# Changing a nanobody against a RelE/ParE family toxin

The target is a RelE/ParE family toxin from a type II toxin-antitoxin system of Dyadobacter. Its binding site combines helices and a short stretch of strand, with both hydrophobic and polar side chains.

Target sequence: MALYNILLLKTAEIELNESYEWYEKQKVGLGNNFIGAISSCLSSIAGNPYKYSKRYGYELRFAPVLVFPFIIAYRAIKDDRVIHIVSIFHTSRNPKKFFS

Starting nanobody: QVQLVESGGGVVQTGDSLMLSCTVSGHTSRVKIVGWFRQTPRKQREFVAAIIYGAGRTIYGNSVKGRFTVSRDNAKNMVYLRMNSLKPEDTAVYFCAVGLRFSFEVHEEEYYDYWGQGTQVTVSS

Predicted starting complex, target first:
Amino acid sequence: MALYNILLLKTAEIELNESYEWYEKQKVGLGNNFIGAISSCLSSIAGNPYKYSKRYGYELRFAPVLVFPFIIAYRAIKDDRVIHIVSIFHTSRNPKKFFS
Amino acid sequence: QVQLVESGGGVVQTGDSLMLSCTVSGHTSRVKIVGWFRQTPRKQREFVAAIIYGAGRTIYGNSVKGRFTVSRDNAKNMVYLRMNSLKPEDTAVYFCAVGLRFSFEVHEEEYYDYWGQGTQVTVSS
């Protein structure tokens, strides 16, 4: 089966780069570790986009990031074989913003 | 301020291999992605390959997948494009480009902030 392409939507792109800069400010190299964890999670999603169930009433799926306290919110667009990365957010943030 | 110099271009025969280098200088700690693009006189610039810093993830254009490999030497601030099984269709000016923000849509030119001057690759029949 053909692999899905990753499309980082604008909000997720901003969140990714802001989180990278925050971690790098805490310790040189920690931002790189964070990017590695995000990349691993994205590869896992691309290989099995339906691994995580959709939340009730919504098309979004949520994948936890290994080691770092982050979640990737995404949706898989089967017809185009693309995965929209909607948000990359810290687990302390309220996920209800996606259900309102 | 990031400067890019491509090298390693030349004239080769169909089936040959060639390795291009991109030397990155200046504010190199700001670099997040390095991409390779190519252009012929009659076509828009085509995405070839990219490497995302941090994790070292590589992405390839469909026309070169399986034949080309992008890699990086962090100590020397160099990125390489190894091109195997070259075809006449690979004839183009090859550019390296640098983006200062992480993105996984590396095939889009808008994510690249600095561009090299280009190096010619010509593949003879």

All structures and outcomes here come from computation, with nothing measured in a laboratory. Numbering is sequential along each chain, not by an antibody scheme.

Initially, the nanobody's binding loops reach the target through K32 in CDR1, A55 in CDR2, and R101, F102, F104 and E105 in CDR3. Every change is in the nanobody, and each mutant is compared with the parent sequence, the best design so far.

## F102→I

Can isoleucine replace this CDR3 ring?

Prediction: The mutant ranks lower. F102 rests against target L16, Y20 and I35, and its backbone hydrogen-bonds to target N17. Isoleucine may fill that space less well, but no reliable pose emerges to show it.

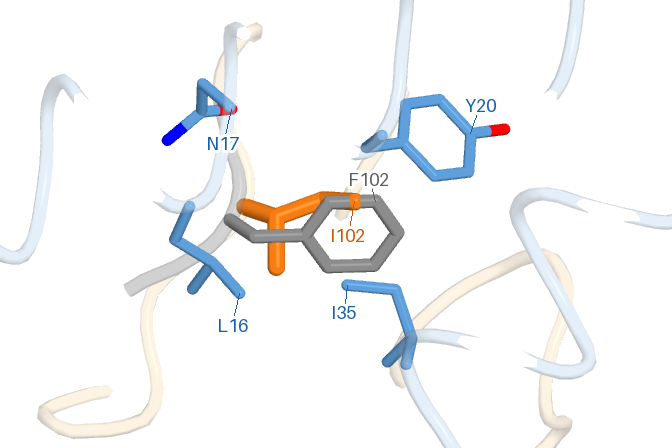
F102→I, with the old side chain gray, the new one orange, and target L16, N17, Y20 and I35 blue. Each close-up shows one of several predicted models, with close polar atoms joined by dashes; the text follows the consensus of the predictions, so the two can differ.

## F102→I + F104→W + E105→N

What if two nearby changes accompany that isoleucine?

Prediction: The modelled interface improves, and this becomes the parent sequence. I102 keeps phenylalanine's contacts. W104 retains target L8 and L42 and adds I6, L16 and S39. N105 hydrogen-bonds to the backbone of target L8, and S103 to target E13. Fuller packing and new hydrogen bonds probably contribute, though neither added change is tested alone.

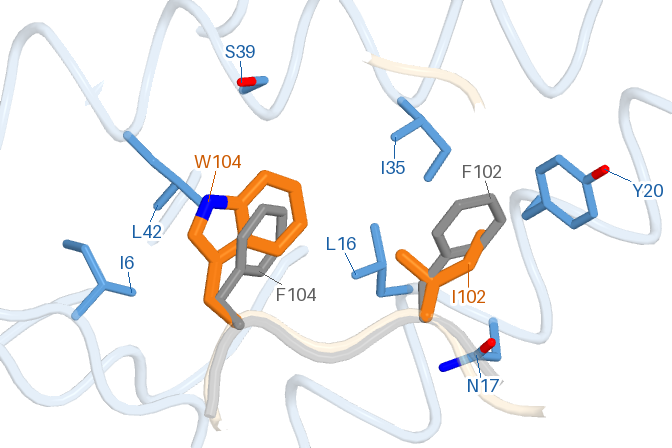
F104→W and F102→I with target I6, L16, Y20, I35 and L42.

## S103→T

Does one extra methyl group in CDR3 matter?

Prediction: Predicted affinity increases greatly, and T103 is carried forward. It gives up serine's hydrogen bond to target E13 and only grazes target L8, while nanobody Y111 gains a bond to that glutamate. This exchange hardly explains the gain; branched threonine may steady the loop.

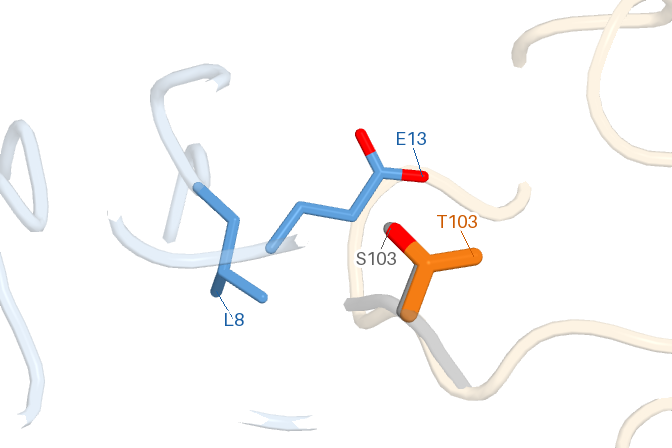
S103→T with target L8 and E13.

## G54→Y + N105→H + Y111→D

How do two new rings and an acid fare across CDR2 and CDR3?

Prediction: This mutant ranks far lower, with no dependable pose. In the parent sequence, N105 bonds to the target strand and Y111 to target E13. Aspartate might repel that glutamate, but the effects cannot be separated.

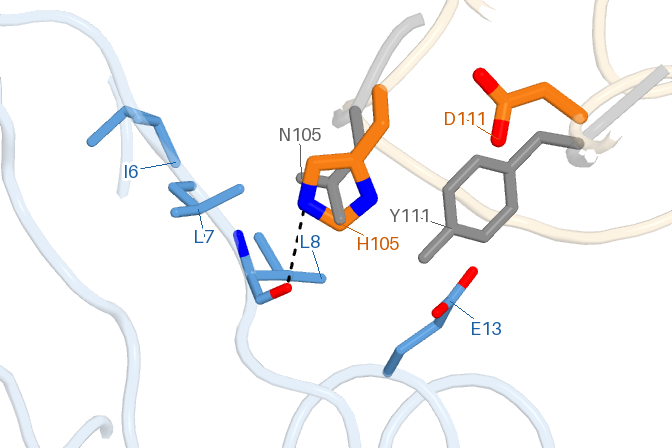
N105→H and Y111→D with target I6, L7, L8 and E13.

## R101→K

Are arginine and lysine interchangeable at this CDR3 position?

Prediction: Predicted binding is essentially unchanged, and the parent sequence stays. R101 forms a salt bridge with target E13, whereas lysine merely brushes target N17, so this particular bridge seems dispensable.

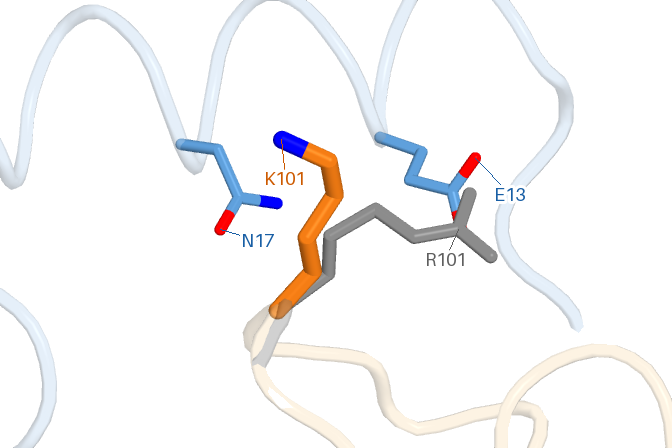
R101→K with target E13 and N17.

## G54→F + R57→A + N105→G

What comes of adding a CDR2 ring while trimming two polar side chains?

Prediction: The modelled interface deteriorates sharply, leaving the nanobody's placement uncertain. Trimming may cost the hydrogen bonds from R57 to target S43 and from N105 to target L8.

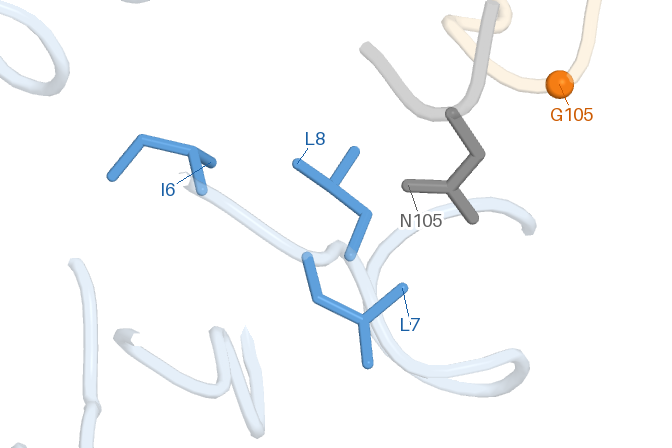
N105→G with target I6, L7 and L8.

## W104→Y

Will a different aromatic residue serve in CDR3?

Prediction: The change is expected to hurt badly. Tyrosine keeps target L8, S39 and L42, even hydrogen-bonding to the serine, but loses target I6, L16 and I38. One polar bond apparently cannot replace tryptophan's broad hydrophobic coverage.

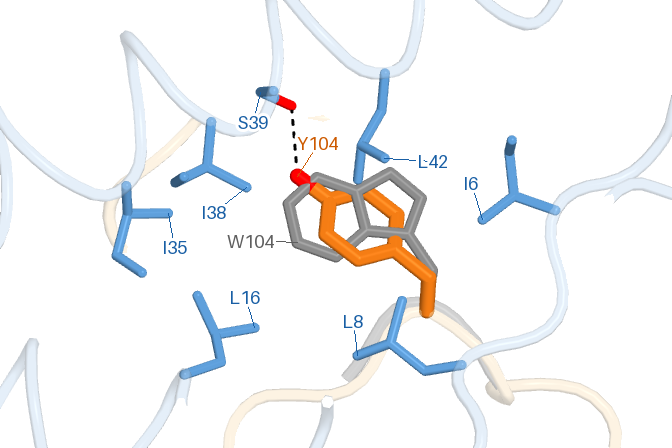
W104→Y with target I6, L8, L16, I38, S39 and L42.

## K32→D + I102→M + N105→H

What about reversing a CDR1 charge alongside two CDR3 changes?

Prediction: Predicted affinity decreases steeply, and no trustworthy pose results. K32 and I102 both lie against target Y20 in the parent sequence. Aspartate could be repelled by neighbouring target E21, and histidine could disturb the bond to the strand.

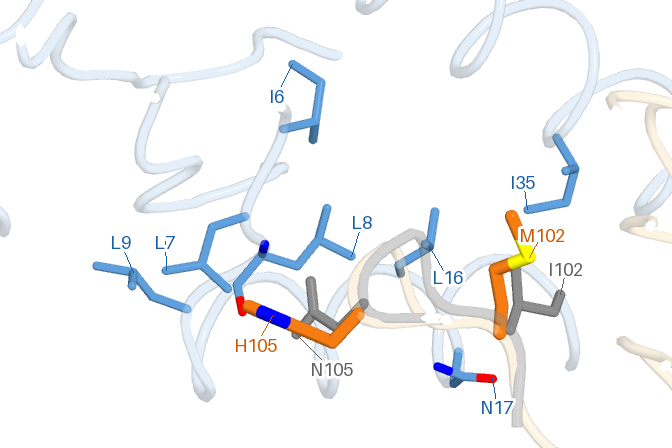
I102→M and N105→H overlaid on the parent's pose, with target L7, L8, L16 and I35.

## Y53→F + G54→M + I102→A

Can a more hydrophobic CDR2 pair with a smaller residue at 102?

Prediction: Predicted binding is much reduced, and the pose is unresolved. Y53 and G54 only skim the target, while I102 covers a hydrophobic helical patch that alanine is probably too short to fill.

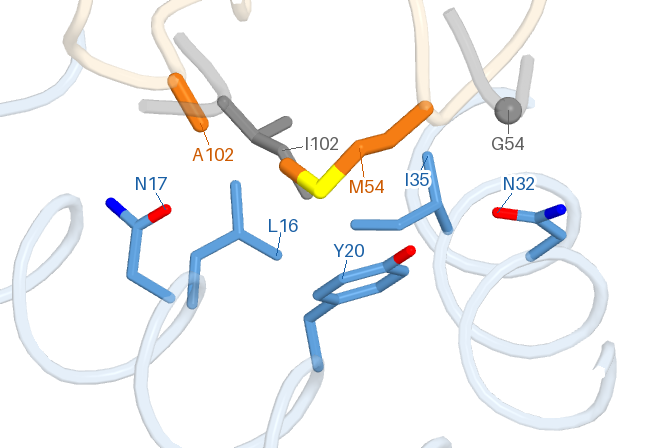
I102→A and G54→M with target L16, Y20, N32 and I35.

## R101→K + T103→P + W104→L

How does CDR3 respond to lysine, proline and leucine together?

Prediction: The combination ranks far lower and cannot be placed reliably. Since K101 alone is neutral, suspicion falls on proline's constrained backbone and on leucine, which offers less surface than tryptophan.

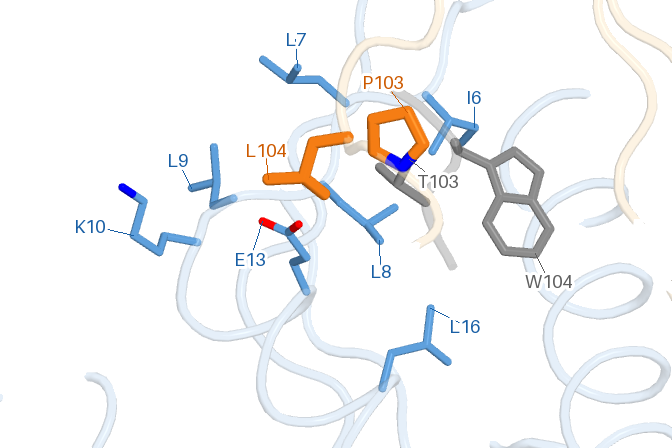
W104→L and T103→P overlaid on the parent's pose, with target I6, L8, E13 and L16.

## R101→H + W104→M + N105→L

Do methionine and leucine suit the strand region, with histidine at 101?

Prediction: These changes are expected to hurt severely. With no credible pose, the cause is uncertain, but methionine lacks tryptophan's flat face and leucine's side chain cannot hydrogen-bond to target L8.

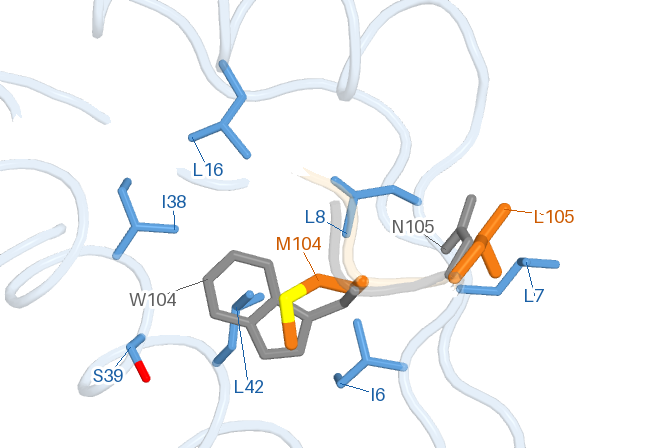
W104→M and N105→L overlaid on the parent's pose, with target L7, L8, I38 and L42.

## G54→S + R101→G + I102→V

What if CDR2 gains a hydroxyl while two CDR3 residues shrink?

Prediction: A large decrease in predicted affinity follows, without a settled pose. Valine may reach target L16, Y20 and I35 less well, while glycine removes a salt bridge and could loosen the loop.

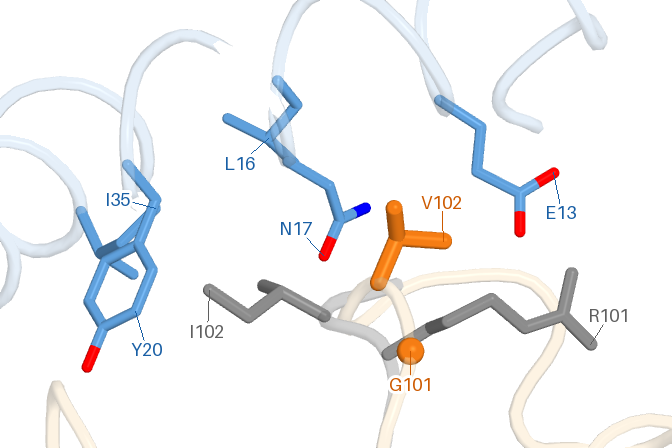
I102→V and R101→G overlaid on the parent's pose, with target E13, L16, Y20 and I35.

## T103→P

What does proline do on its own?

Prediction: It ranks far lower and leaves the pose in doubt. T103 scarcely meets target L8, so lost packing explains little. More likely, proline's ring and missing backbone NH disrupt the loop's shape.

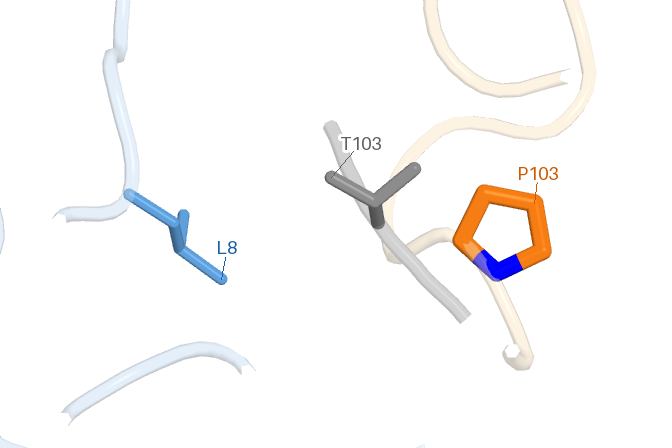
T103→P with target L8.

## R57→G

Does CDR2 need its arginine?

Prediction: Predicted binding is reduced. R57 hydrogen-bonds to target S43, whereas glycine makes no lasting contact. The lost bond or added flexibility could be responsible.

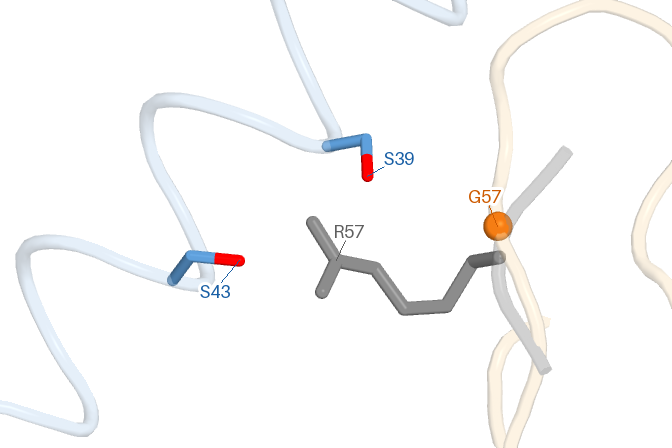
R57→G with target S39 and S43.

## G54→L + T103→V + Y111→W

How do three more hydrophobic side chains fare?

Prediction: The modelled interface deteriorates greatly, and the nanobody sits differently. L54 meets target L16 and N17, V103 grazes the strand, and W111 lies on target N5, L7 and V82. Losing Y111's bond to target E13 may encourage the shift.

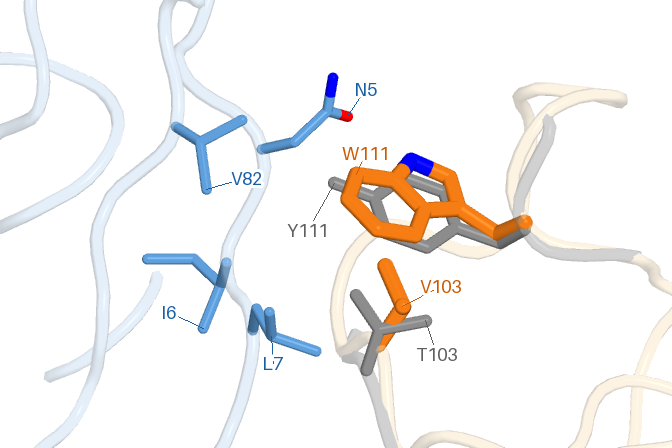
Y111→W and T103→V with target N5, I6, L7 and V82, the parent overlaid on the mutant's pose.

## K32→R + R101→K + Y111→K

What happens when two basic residues swap types and another is added?

Prediction: The mutant ranks higher and becomes the parent sequence. R32 stays against target Y20 and adds a salt bridge to target E21. K101 settles on target N17, while K111 takes over the bridge to target E13, which also gains hydrogen bonds from nanobody T103 and N105. Better charge pairing is a plausible cause, though no single change can claim it.

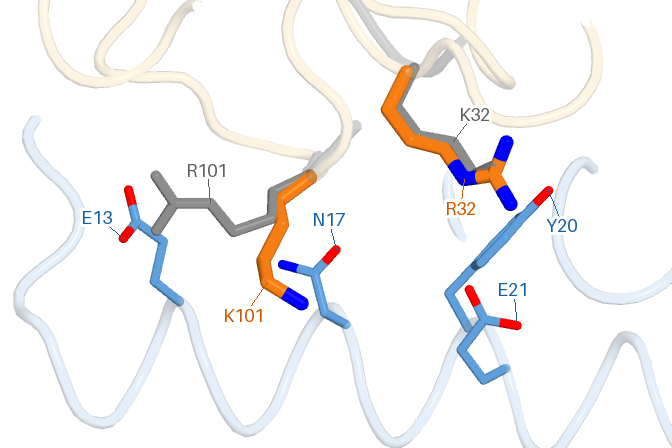
K32→R and R101→K with target E13, N17, Y20 and E21.

## N105→I

Would isoleucine suit a position beside two target leucines?

Prediction: Predicted affinity decreases sharply, and no convincing pose remains. N105 touches target L7 and L8, but also hydrogen-bonds to the latter's backbone and to target E13. Isoleucine's side chain can form neither bond, suggesting that polarity matters here.

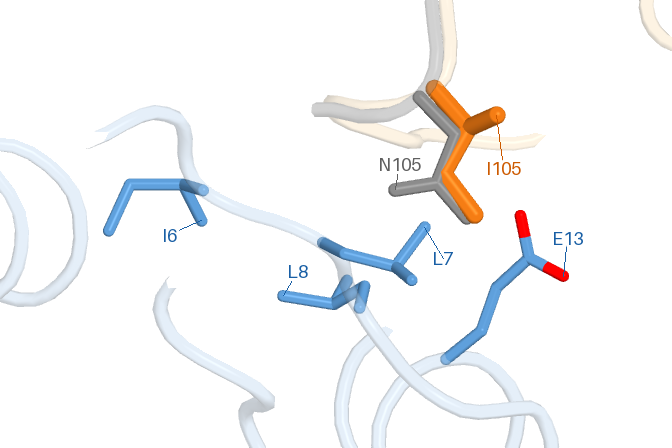
N105→I with target I6, L7, L8 and E13.

## Y53→R + G54→L + R57→L

What follows from three changes confined to CDR2?

Prediction: Predicted binding is about the same, so the parent sequence is retained. L54 gains packing against target Y20 and I35, while positions 53 and 57 lose contacts that are by now faint. Elsewhere, A55, W104 and N105 lose target I35, I38 and E13, respectively. Gains and losses may cancel.

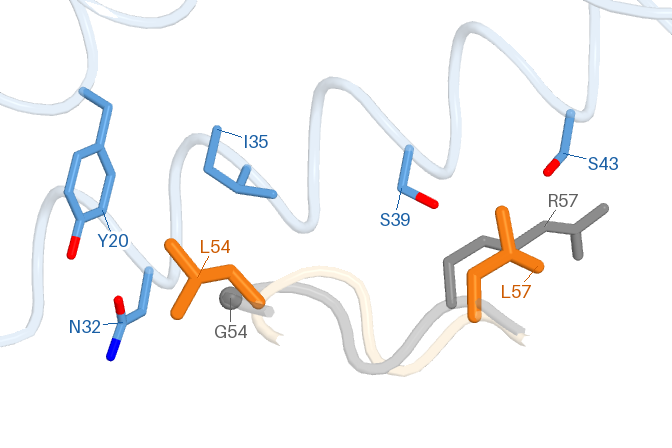
G54→L and R57→L with target Y20, N32, I35, S39 and S43.

## K32→R + F102→I + S103→T + F104→W + E105→N + R101→K + Y111→K

The best design carries these changes and ranks far higher than the starting nanobody.

Final sequence: QVQLVESGGGVVQTGDSLMLSCTVSGHTSRVRIVGWFRQTPRKQREFVAAIIYGAGRTIYGNSVKGRFTVSRDNAKNMVYLRMNSLKPEDTAVYFCAVGLKITWNVHEEEKYDYWGQGTQVTVSS

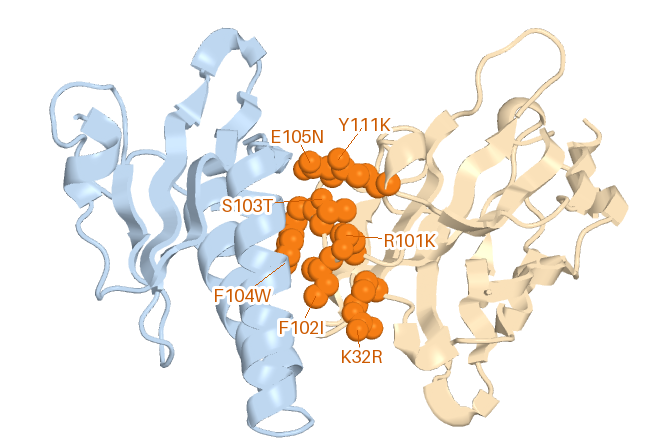
The final complex, with the target pale blue, the nanobody pale orange and changed side chains as orange spheres.

The predictions favor a hydrophobic core supplied by CDR3. Tryptophan at 104 spans target I6, L8, L16, I38 and L42. Isoleucine at 102 covers target L16, Y20 and I35, though it is favored only in company with W104 and N105. Threonine is preferred at 103, and asparagine at 105 ties the loop to the target strand's backbone.

Around that core, the predictions favor positive side chains facing the target's glutamates: arginine at 32 for E21 and lysine at 111 for E13. Position 101 accepts arginine or lysine, and CDR2 tolerates some variation. They argue against a smaller side chain at 104, proline at 103, a hydrophobic replacement at 105 and glycine at 57.